The nanobody covered a largely hydrophobic surface on a DUF3718 domain-containing protein from Vibrio, made up of one face of a helix and the strand beside it, which runs out to the C-terminus. All structures and outcomes here were computed, and none has been tested experimentally.

Target sequence: MKRTFAYLLSILCALPIYAGQTKSNLTIEHLRVRKSVAYIKFSECSYYSRVYLNSEYEKLMYSVATAAALANKRVSVEFNGDDCSKKELELVYIDVLTV

Starting nanobody: QVQLVESGGGPVEAGGSLRLSCAASGRTSSILFMAWFRQAPGKEREFLSVLLVAGGTTSIADSVKGRFTMSRDPAKITVYLQMNGLKPEDTAVYYCAAVKFLSVRGDGVRVEVSDWGQGTQVTVSS

Backbone model:
């Protein structure tokens, strides 16, 4: 498999620290779709998480969540923040293991 | 525990079309995603497309977007790869795959395979 990395340039700038939090083995409790955003409630989180539905990959991300929920599969995710117990966060990625 | 059988490969003239099929059998109830890959001589296997079996949602690699389309038969675990506008560079063995792990980001996917088909040869003549 080929992997492509996009590196942020860091010379002489105060770059924002990207502090995504990864959580494994999450259970999807509830899904809600609006016209341009989906919300996913993980049982292990206090707040809904968001997926914007603007790109093909974002739509695929939501479709993966739906498939996992219907198949009773757990997922791993990265949030674009540090803690889904404190506030609503956007998902950076979603992983599902089907076996 | 899953058997995958590709069909539909063969020789084809440049500019032509082929439709590949992949039928899954065995323990198919656990298959959530299926994928197509190809491998040209001397190259690594290249991811082409992934499909969510239940709803038919797909993602397709940029290298073949606009020419290749993945689809499914809603009545059975069978997926297709429609290949149009074929070029000599598309000459490869094409593999169907059952997916055990799928990672989706806002800019791409990563796929790990549980079961491979044996592959079907596509040869595009100029």
């Amino acid at each position: 498999m080929k992997r492509t990395f996009a590196y942020l340039l860091s010379i002489l700038c105060a770059l924002p620290i990207y502090a995504g939090q990864t959580k494994s083995n999450l259970t999807i409790e509830h899904l809600r779709v609006r016209k341009s955003v989906a919300y996913i409630k993980f049982s292990e989180c206090s707040y809904y998480s968001r997926v914007y539905l603007n790109s093909e990959y974002e739509k695929l991300m939501y479709s993966v969540a739906t498939a996992a929920a219907l198949a009773n599969k757990r997922v791993s995710v990265e949030f674009n923040g540090d803690d889904c117990s404190k506030k609503e966060l956007e998902l950076v990625y979603i992983d599902v293991l089907t076996v | 525990q899953v058997q995958l059988v590709e069909s539909g490969g063969g020789p084809v003239e440049a500019g032509g079309s082929l439709r590949l099929s992949c039928a899954a059998s065995g323990r198919t109830s656990s298959i959530l995603f299926m994928a197509w890959f190809r491998q040209a001589p001397g190259k690594e296997r290249e991811f082409l497309s992934v499909l969510l079996v239940a709803g038919g949602t797909t993602s397709i690699a940029d290298s073949v977007k606009g020419r290749f389309t993945m689809s499914r038969d809603p009545a059975k675990i069978t997926v297709y790869l429609q290949m149009n506008g074929l070029k000599p560079e598309d000459t490869a063995v094409y593999y169907c795959a059952a997916v055990k792990f799928l990672s989706v980001r806002g800019d791409g996917v990563r796929v790990e395979v549980s079961d491979w088909g044996q592959g079907t040869q596509v040869t595009v003549s100029s």

Numbering is sequential along each chain, with no antibody scheme applied. At the start, CDR3 ran alongside the target's strand, hydrogen bonding to I94, V96 and T98. CDR1 and CDR2 rested on the helix, and framework K65 formed a salt bridge with the target's E56. Each round edited the parent sequence, the best design up to that point, and was compared with it.

## Round 1: V99K

V99K in CDR3 was strongly disfavored by the calculation. The binder's V99 had made a backbone hydrogen bond to the target's T98, but the variant could not be placed reliably. Lysine has the same backbone, so that contact does not explain the loss; the valine may support the loop's own structure. The edit was dropped.

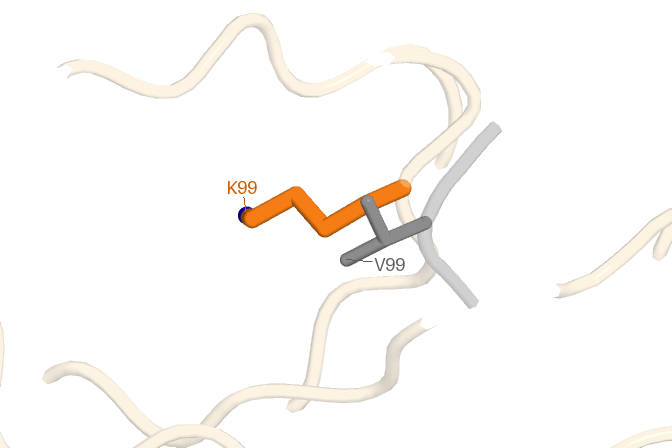
V99K, with the old side chain gray and the new one orange; target residues, blue in these close-ups, are too distant to appear here. Only one of the repeated predictions is pictured each time, with dashes for its possible hydrogen bonds; the text follows the consensus of the predictions, so the two can differ.

## Round 2: R105Y

R105Y in CDR3 was predicted to be tolerated, with essentially no change. Tyrosine lay against the target's Y93 just as arginine had. Both offer a flat group to an aromatic ring, which suggests that the charge was dispensable here. The parent sequence kept R105.

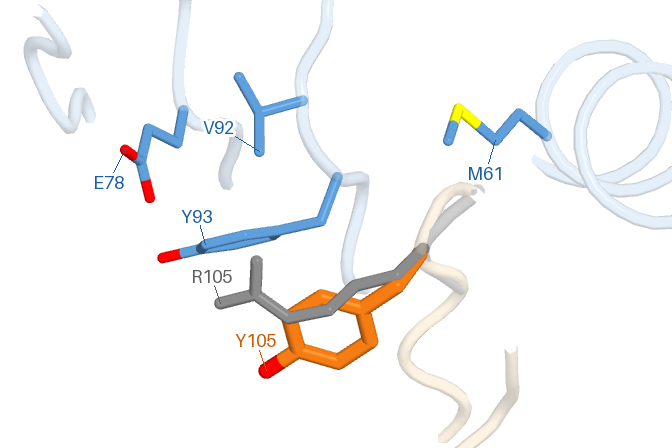
R105Y with target residues M61, E78, V92 and Y93.

## Round 3: L32V and K100A

With L32V in CDR1 and K100A in CDR3, predicted affinity fell sharply. L32 had reached the target's A71 and T98, and K100 had hydrogen bonded to T98. No dependable complex emerged. Shortening both side chains may have loosened this end of the interface, but their effects could not be separated. Neither was kept.

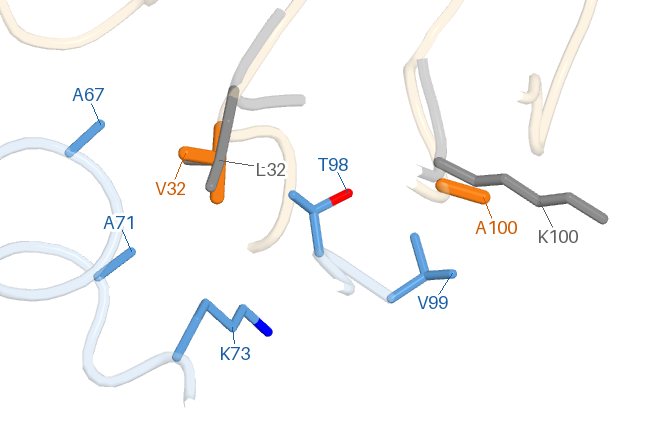
L32V and K100A with target residues A67, A71, K73, T98 and V99.

## Round 4: L102Q

L102Q in CDR3 was predicted to be severely damaging, and was discarded. The leucine had sat against the target's V64 while its backbone paired with V96, tying helix and strand together. With glutamine the binding mode became uncertain, probably because a polar amide is costly to bury against valine.

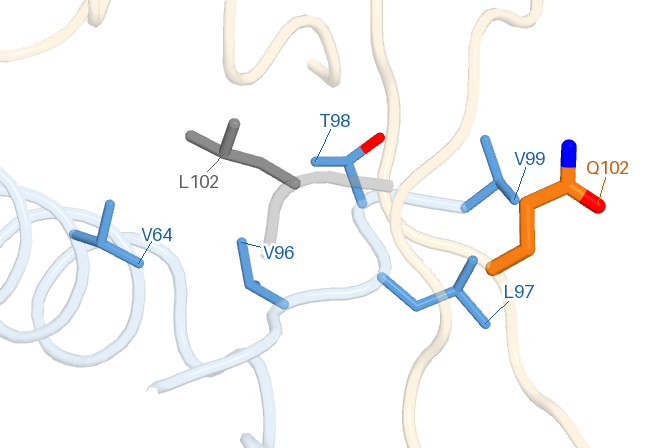
L102Q overlaid on the parent's pose, with target residues V64, V96, L97, T98 and V99.

## Round 5: T57I and V104N

The predicted effect of T57I in CDR2 with V104N in CDR3 was strongly negative. T57 had touched the target's S63, while V104 had nestled against L60 and M61 and paired with the backbone of I94. The variant had no convincing placement. Asparagine on that greasy patch is a plausible cause, though it was not isolated. Both edits were set aside.

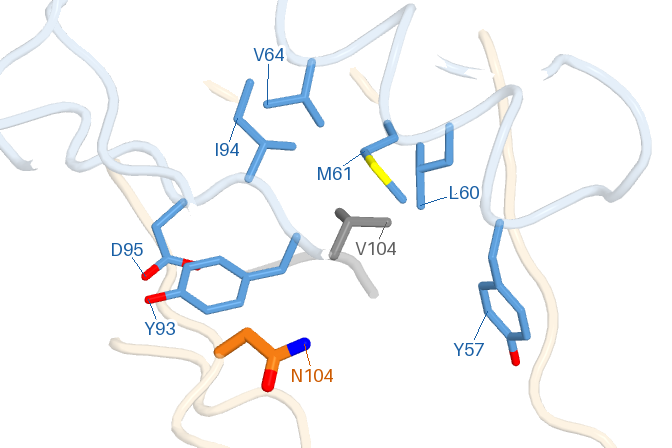
V104N overlaid on the parent's pose, with target residues including L60, M61 and I94.

## Round 6: G108N

Predicted affinity rose with G108N in CDR3. Glycine had only grazed the target's Y57, and asparagine made no lasting contact. Elsewhere, the binder's L32 gained the target's A67, its I60 made a backbone hydrogen bond to E56, and its S103 exchanged a hydrogen bond to D95 for packing on Y93. The benefit was presumably indirect, perhaps through a less flexible loop. This became the parent sequence.

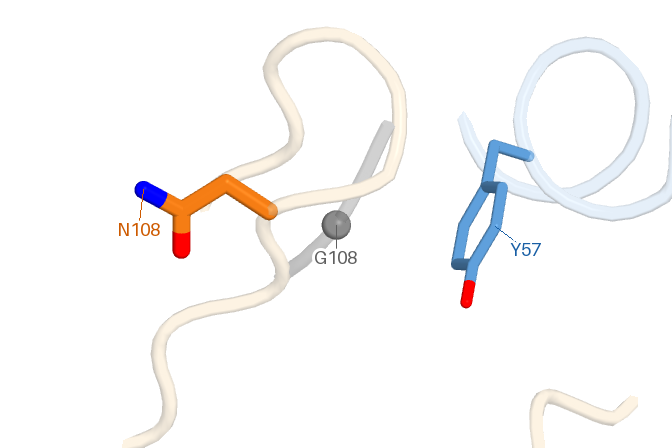
G108N with the target's Y57.

## Round 7: F33M and V104K

F33M in CDR1 combined with V104K in CDR3 was far inferior by the score. F33 had covered the target's V64 and A67, and V104 had occupied the patch at L60 and M61. The model could not settle on a complex. A charge on that patch should be expensive, although losing the aromatic ring may also have mattered. The pair was rejected.

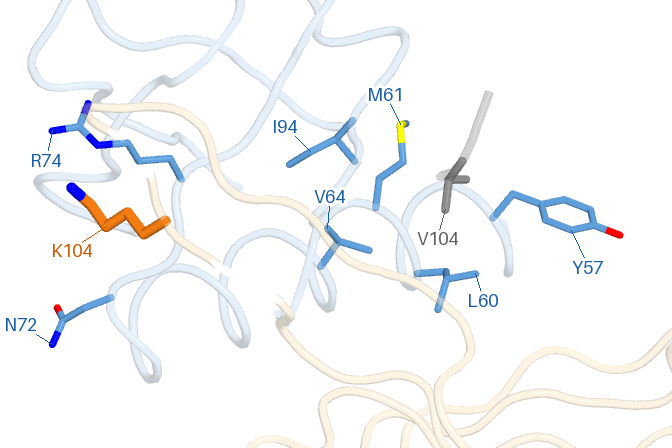
V104K overlaid on the parent's pose, with target residues including L60, M61, V64 and I94.

## Round 8: S59P and G106P

S59P in CDR2 and G106P in CDR3 were together favored by the calculation. P59 kept serine's contacts with the target's E56 and L60 and added Y57. Where G106 had brushed the target's Y57 and V92, P106 lay against E58 and M61 and made a backbone hydrogen bond to S55.

The binder's T57 moved its hydrogen bond from the target's S63 to E56, its I60 let go of E56, and its S103 recovered D95. Prolines add nonpolar surface and restrain the backbone, and either could have helped. Both entered the parent sequence.

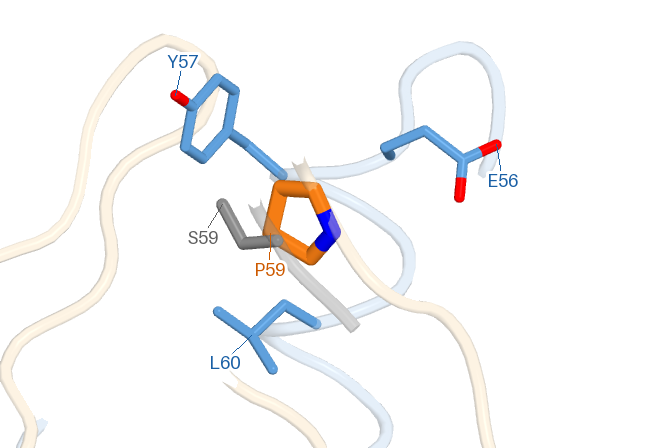
S59P with target residues E56, Y57 and L60.

## Round 9: A54S

A54S in CDR2 was neutral by the score and was not adopted. Neither residue held a consistent contact with the target, so the hydroxyl apparently had little to act on. The binder's F33 lost touch with the target's S63 at no evident cost.

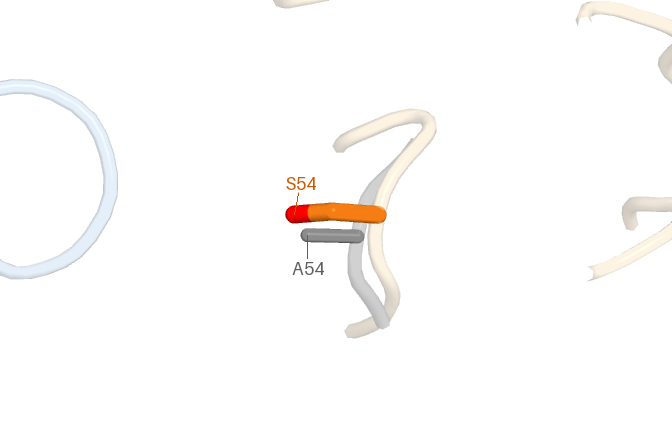
A54S, with no target residue near enough to be drawn.

## Round 10: F33Y, K100R and F101L

Predicted affinity fell steeply with F33Y in CDR1 plus K100R and F101L in CDR3. F33 had lain on the target's S63, V64 and A67, K100 had bonded to T98, and F101 had spanned D95, V96 and L97. The variant's position was unresolved. A buried hydroxyl or the lost ring over the strand could be responsible, but no edit was isolated and none was kept.

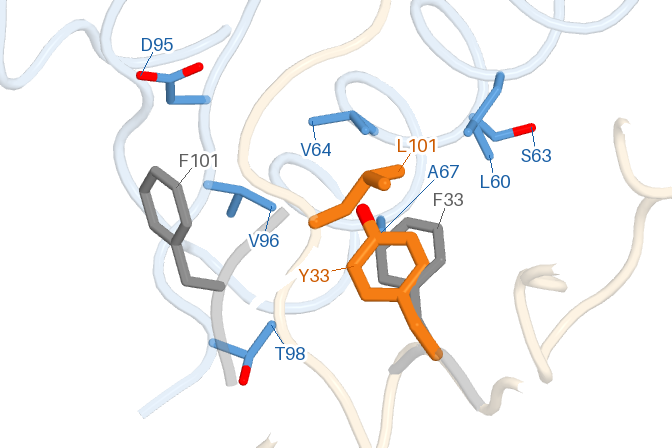
F33Y and F101L overlaid on the parent's pose, with target residues including V64, A67, D95 and V96.

## Round 11: L32W and R105M

L32W in CDR1 with R105M in CDR3 was disfavored by the calculation. Tryptophan kept leucine's contacts with the target's A67, A71 and T98 and extended to A68, K73 and V96, while methionine preserved the contact with Y93. However, the binder's F33 lost the target's S63 and A67, and its V50 lost L60. The bulky indole may have propped its neighbors off the helix, though losing arginine could also have contributed. The parent sequence stood.

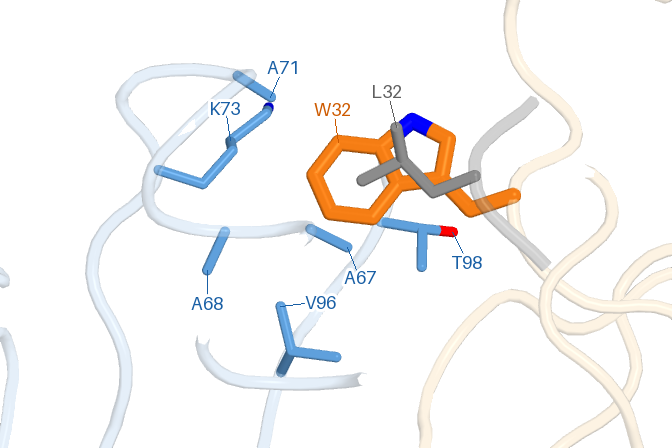
L32W with target residues A67, A68, A71, K73, V96 and T98.

## Round 12: T57K, P59K and L102S

T57K and P59K in CDR2, with L102S in CDR3, had a large negative predicted effect. The binder's T57 and P59 had sat against the target's E56 and L60, and L102 against V64. No credible pose remained. Lysines might have suited E56, but the target's own K59 was nearby, and serine removed a leucine that had already looked sensitive. All were discarded.

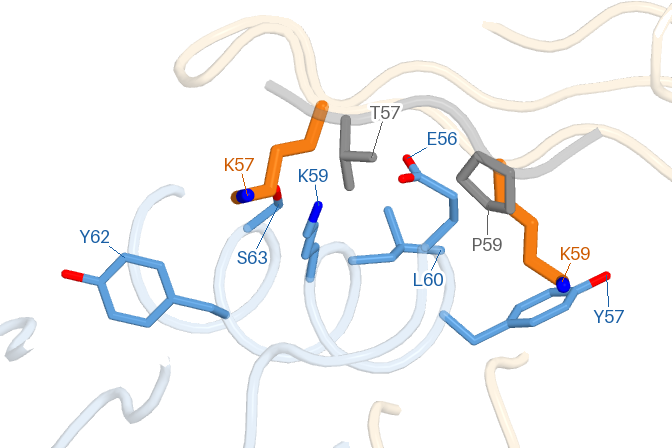
T57K and P59K overlaid on the parent's pose, with target residues including E56, K59 and L60.

## Round 13: L32W, P59M and D107Y

The calculation heavily disfavored L32W in CDR1, P59M in CDR2 and D107Y in CDR3 together. W32 spread out as before, F33 slid from the target's S63 and A67 toward V96 and T98, and V50 again lost L60. M59 held the target's Y57 and L60 but not E56, and Y107, like aspartate, only skimmed Y57. These shifts do not clearly explain the size of the loss. Nothing was carried forward.

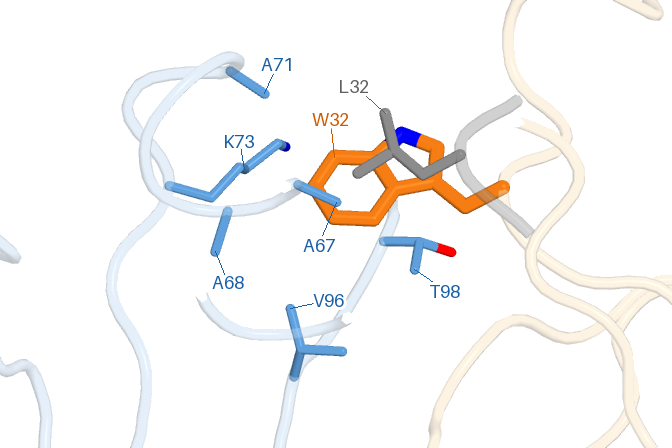
L32W with the target's A67, A68, A71, K73, V96 and T98.

## Round 14: A54S, G55D and P59S

A54S, G55D and P59S, all in CDR2, were predicted to be advantageous. Previously without steady contacts, position 54 now brushed the target's A67 and L70, and position 55 brushed S63. The restored S59 retained only the target's L60. The binder's L52 gained V64, while F33 left the helix for V96 and T98.

A54S alone had been neutral, so the gain probably involved the other edits or the combination, perhaps by reseating CDR2. All three joined the parent sequence.

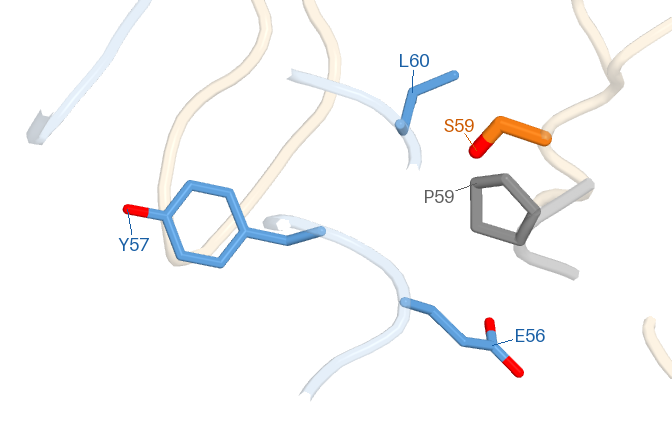
P59S with target residues E56, Y57 and L60.

## Round 15: F101D

F101D in CDR3 was predicted to be highly damaging. Phenylalanine had rested on the target's D95 and L97, whereas aspartate made only glancing contact with V96 and L97. It removed a broad nonpolar surface and put a negative charge near D95, both likely penalties. F101 stayed.

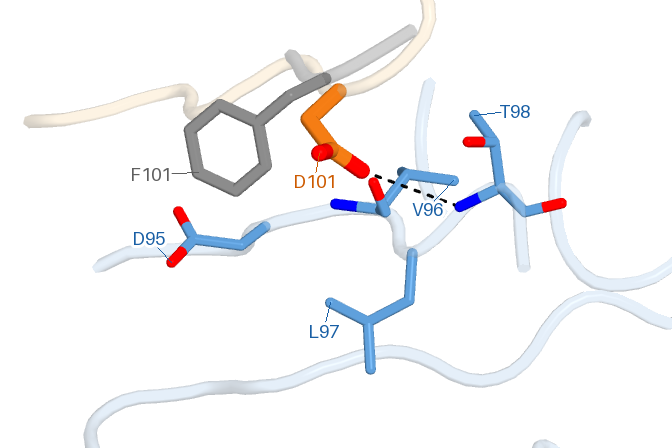
F101D with target residues D95, V96, L97 and T98.

## Round 16: K100L

K100L in CDR3 left predicted affinity about level. Leucine kept the hydrogen bonds to the target's T98 and the packing on its V99, and added L97. This position seemed to work mainly through its backbone, with no need for a charge. The parent sequence retained lysine.

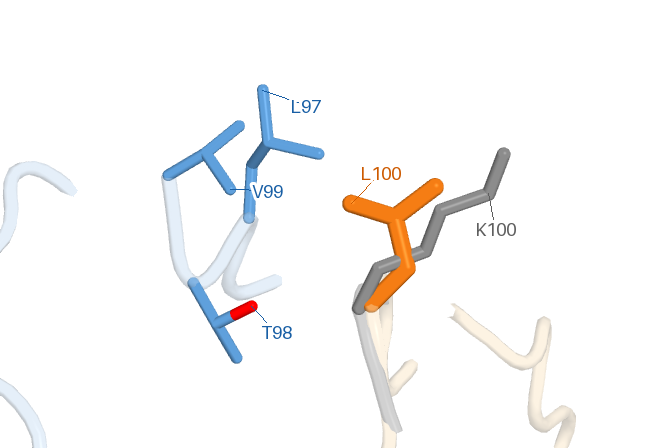
K100L with target residues L97, T98 and V99.

## Round 17: S103T

S103T in CDR3 was much inferior by the score and was dropped. Threonine preserved serine's hydrogen bond to the target's D95, but the neighboring V104 lost the target's V64. The extra methyl may have nudged the paired strand out of position, although so small a contact change hardly accounts for so large a loss.

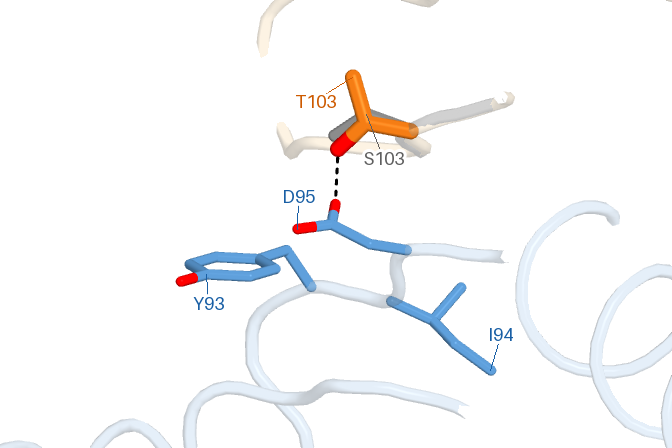
S103T with target residues Y93, I94 and D95.

## Round 18: S54W and K100H

With S54W in CDR2 and K100H in CDR3, predicted affinity fell. Tryptophan pressed on the target's T66 and L70, where serine had only grazed the helix. Histidine reproduced lysine's contacts, but the binder's V99 lost its backbone hydrogen bond to the target's T98. Either edit might have disturbed the end of the strand pairing, and neither was kept.

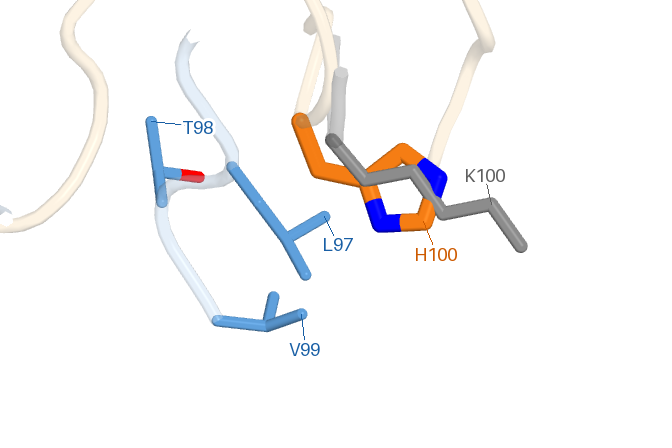
K100H with target residues L97, T98 and V99.

## Round 19: K100H, L102A and R105I

K100H, L102A and R105I, all in CDR3, were strongly disfavored by the calculation. K100 had bonded to the target's T98, L102 had covered V64, and R105 had lain on Y93 with a salt bridge to D95. The variant could not be positioned with confidence. Trimming L102 fits the earlier losses there, but the other edits may share responsibility. The parent sequence was unchanged.

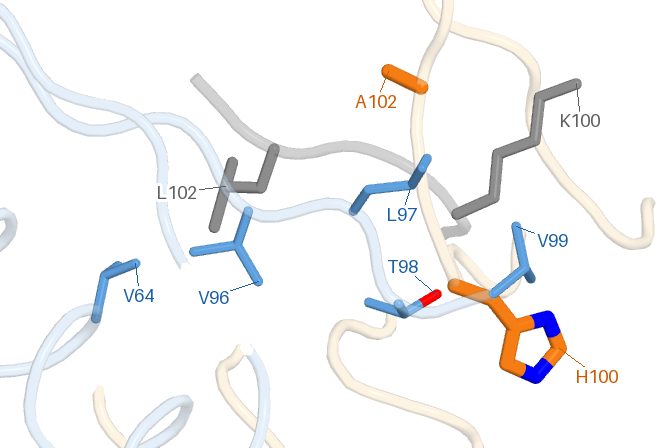
K100H and L102A overlaid on the parent's pose, with target residues V64, V96, L97, T98 and V99.

## What the target wants

The best design came from round 14 and differed from the start by A54S, G55D, G106P and G108N. It was far superior by the score, with a confidently predicted interface.

Final nanobody: QVQLVESGGGPVEAGGSLRLSCAASGRTSSILFMAWFRQAPGKEREFLSVLLVSDGTTSIADSVKGRFTMSRDPAKITVYLQMNGLKPEDTAVYYCAAVKFLSVRPDNVRVEVSDWGQGTQVTVSS

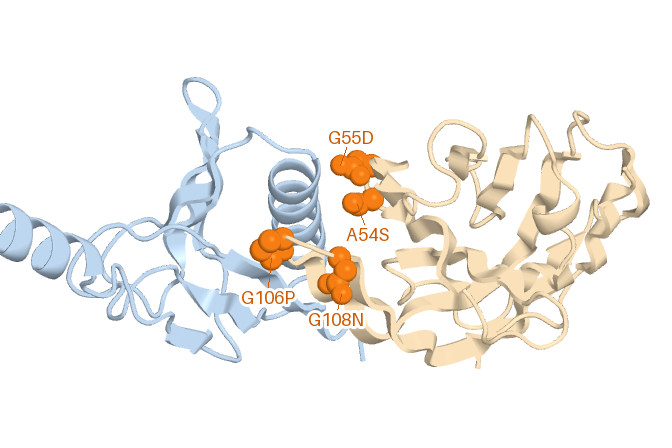
The final complex, with the target pale blue, the binder pale orange and side chains that differ from the start as orange spheres.

The predictions favor a CDR3 that pairs its backbone with the target's I94, V96 and T98 and presents well-fitted side chains along the way. They favor leucine at binder position 102 against V64, valine at 104 against L60 and M61, and phenylalanine at 101 over D95 and L97. Serine was preferred to threonine at 103, facing D95, and valine to lysine at 99. There was more latitude at 100, which accepted leucine, and at 105, which accepted tyrosine against Y93.

Around this core, the best design kept L32 and F33 near the target's T98, L52 and T57 on the helix, and K65 paired with E56. Its gains came from peripheral edits, including the replacement of CDR3 glycines with asparagine and, alongside another edit, proline.

The calculations argue against polar, charged or shortened side chains at 102, and against an acid at 101. Polar residues at 104 and tryptophan at 32 or 54 also look best avoided, although these appeared only in combinations. Extra contacts from a bulky residue did not by themselves raise predicted affinity.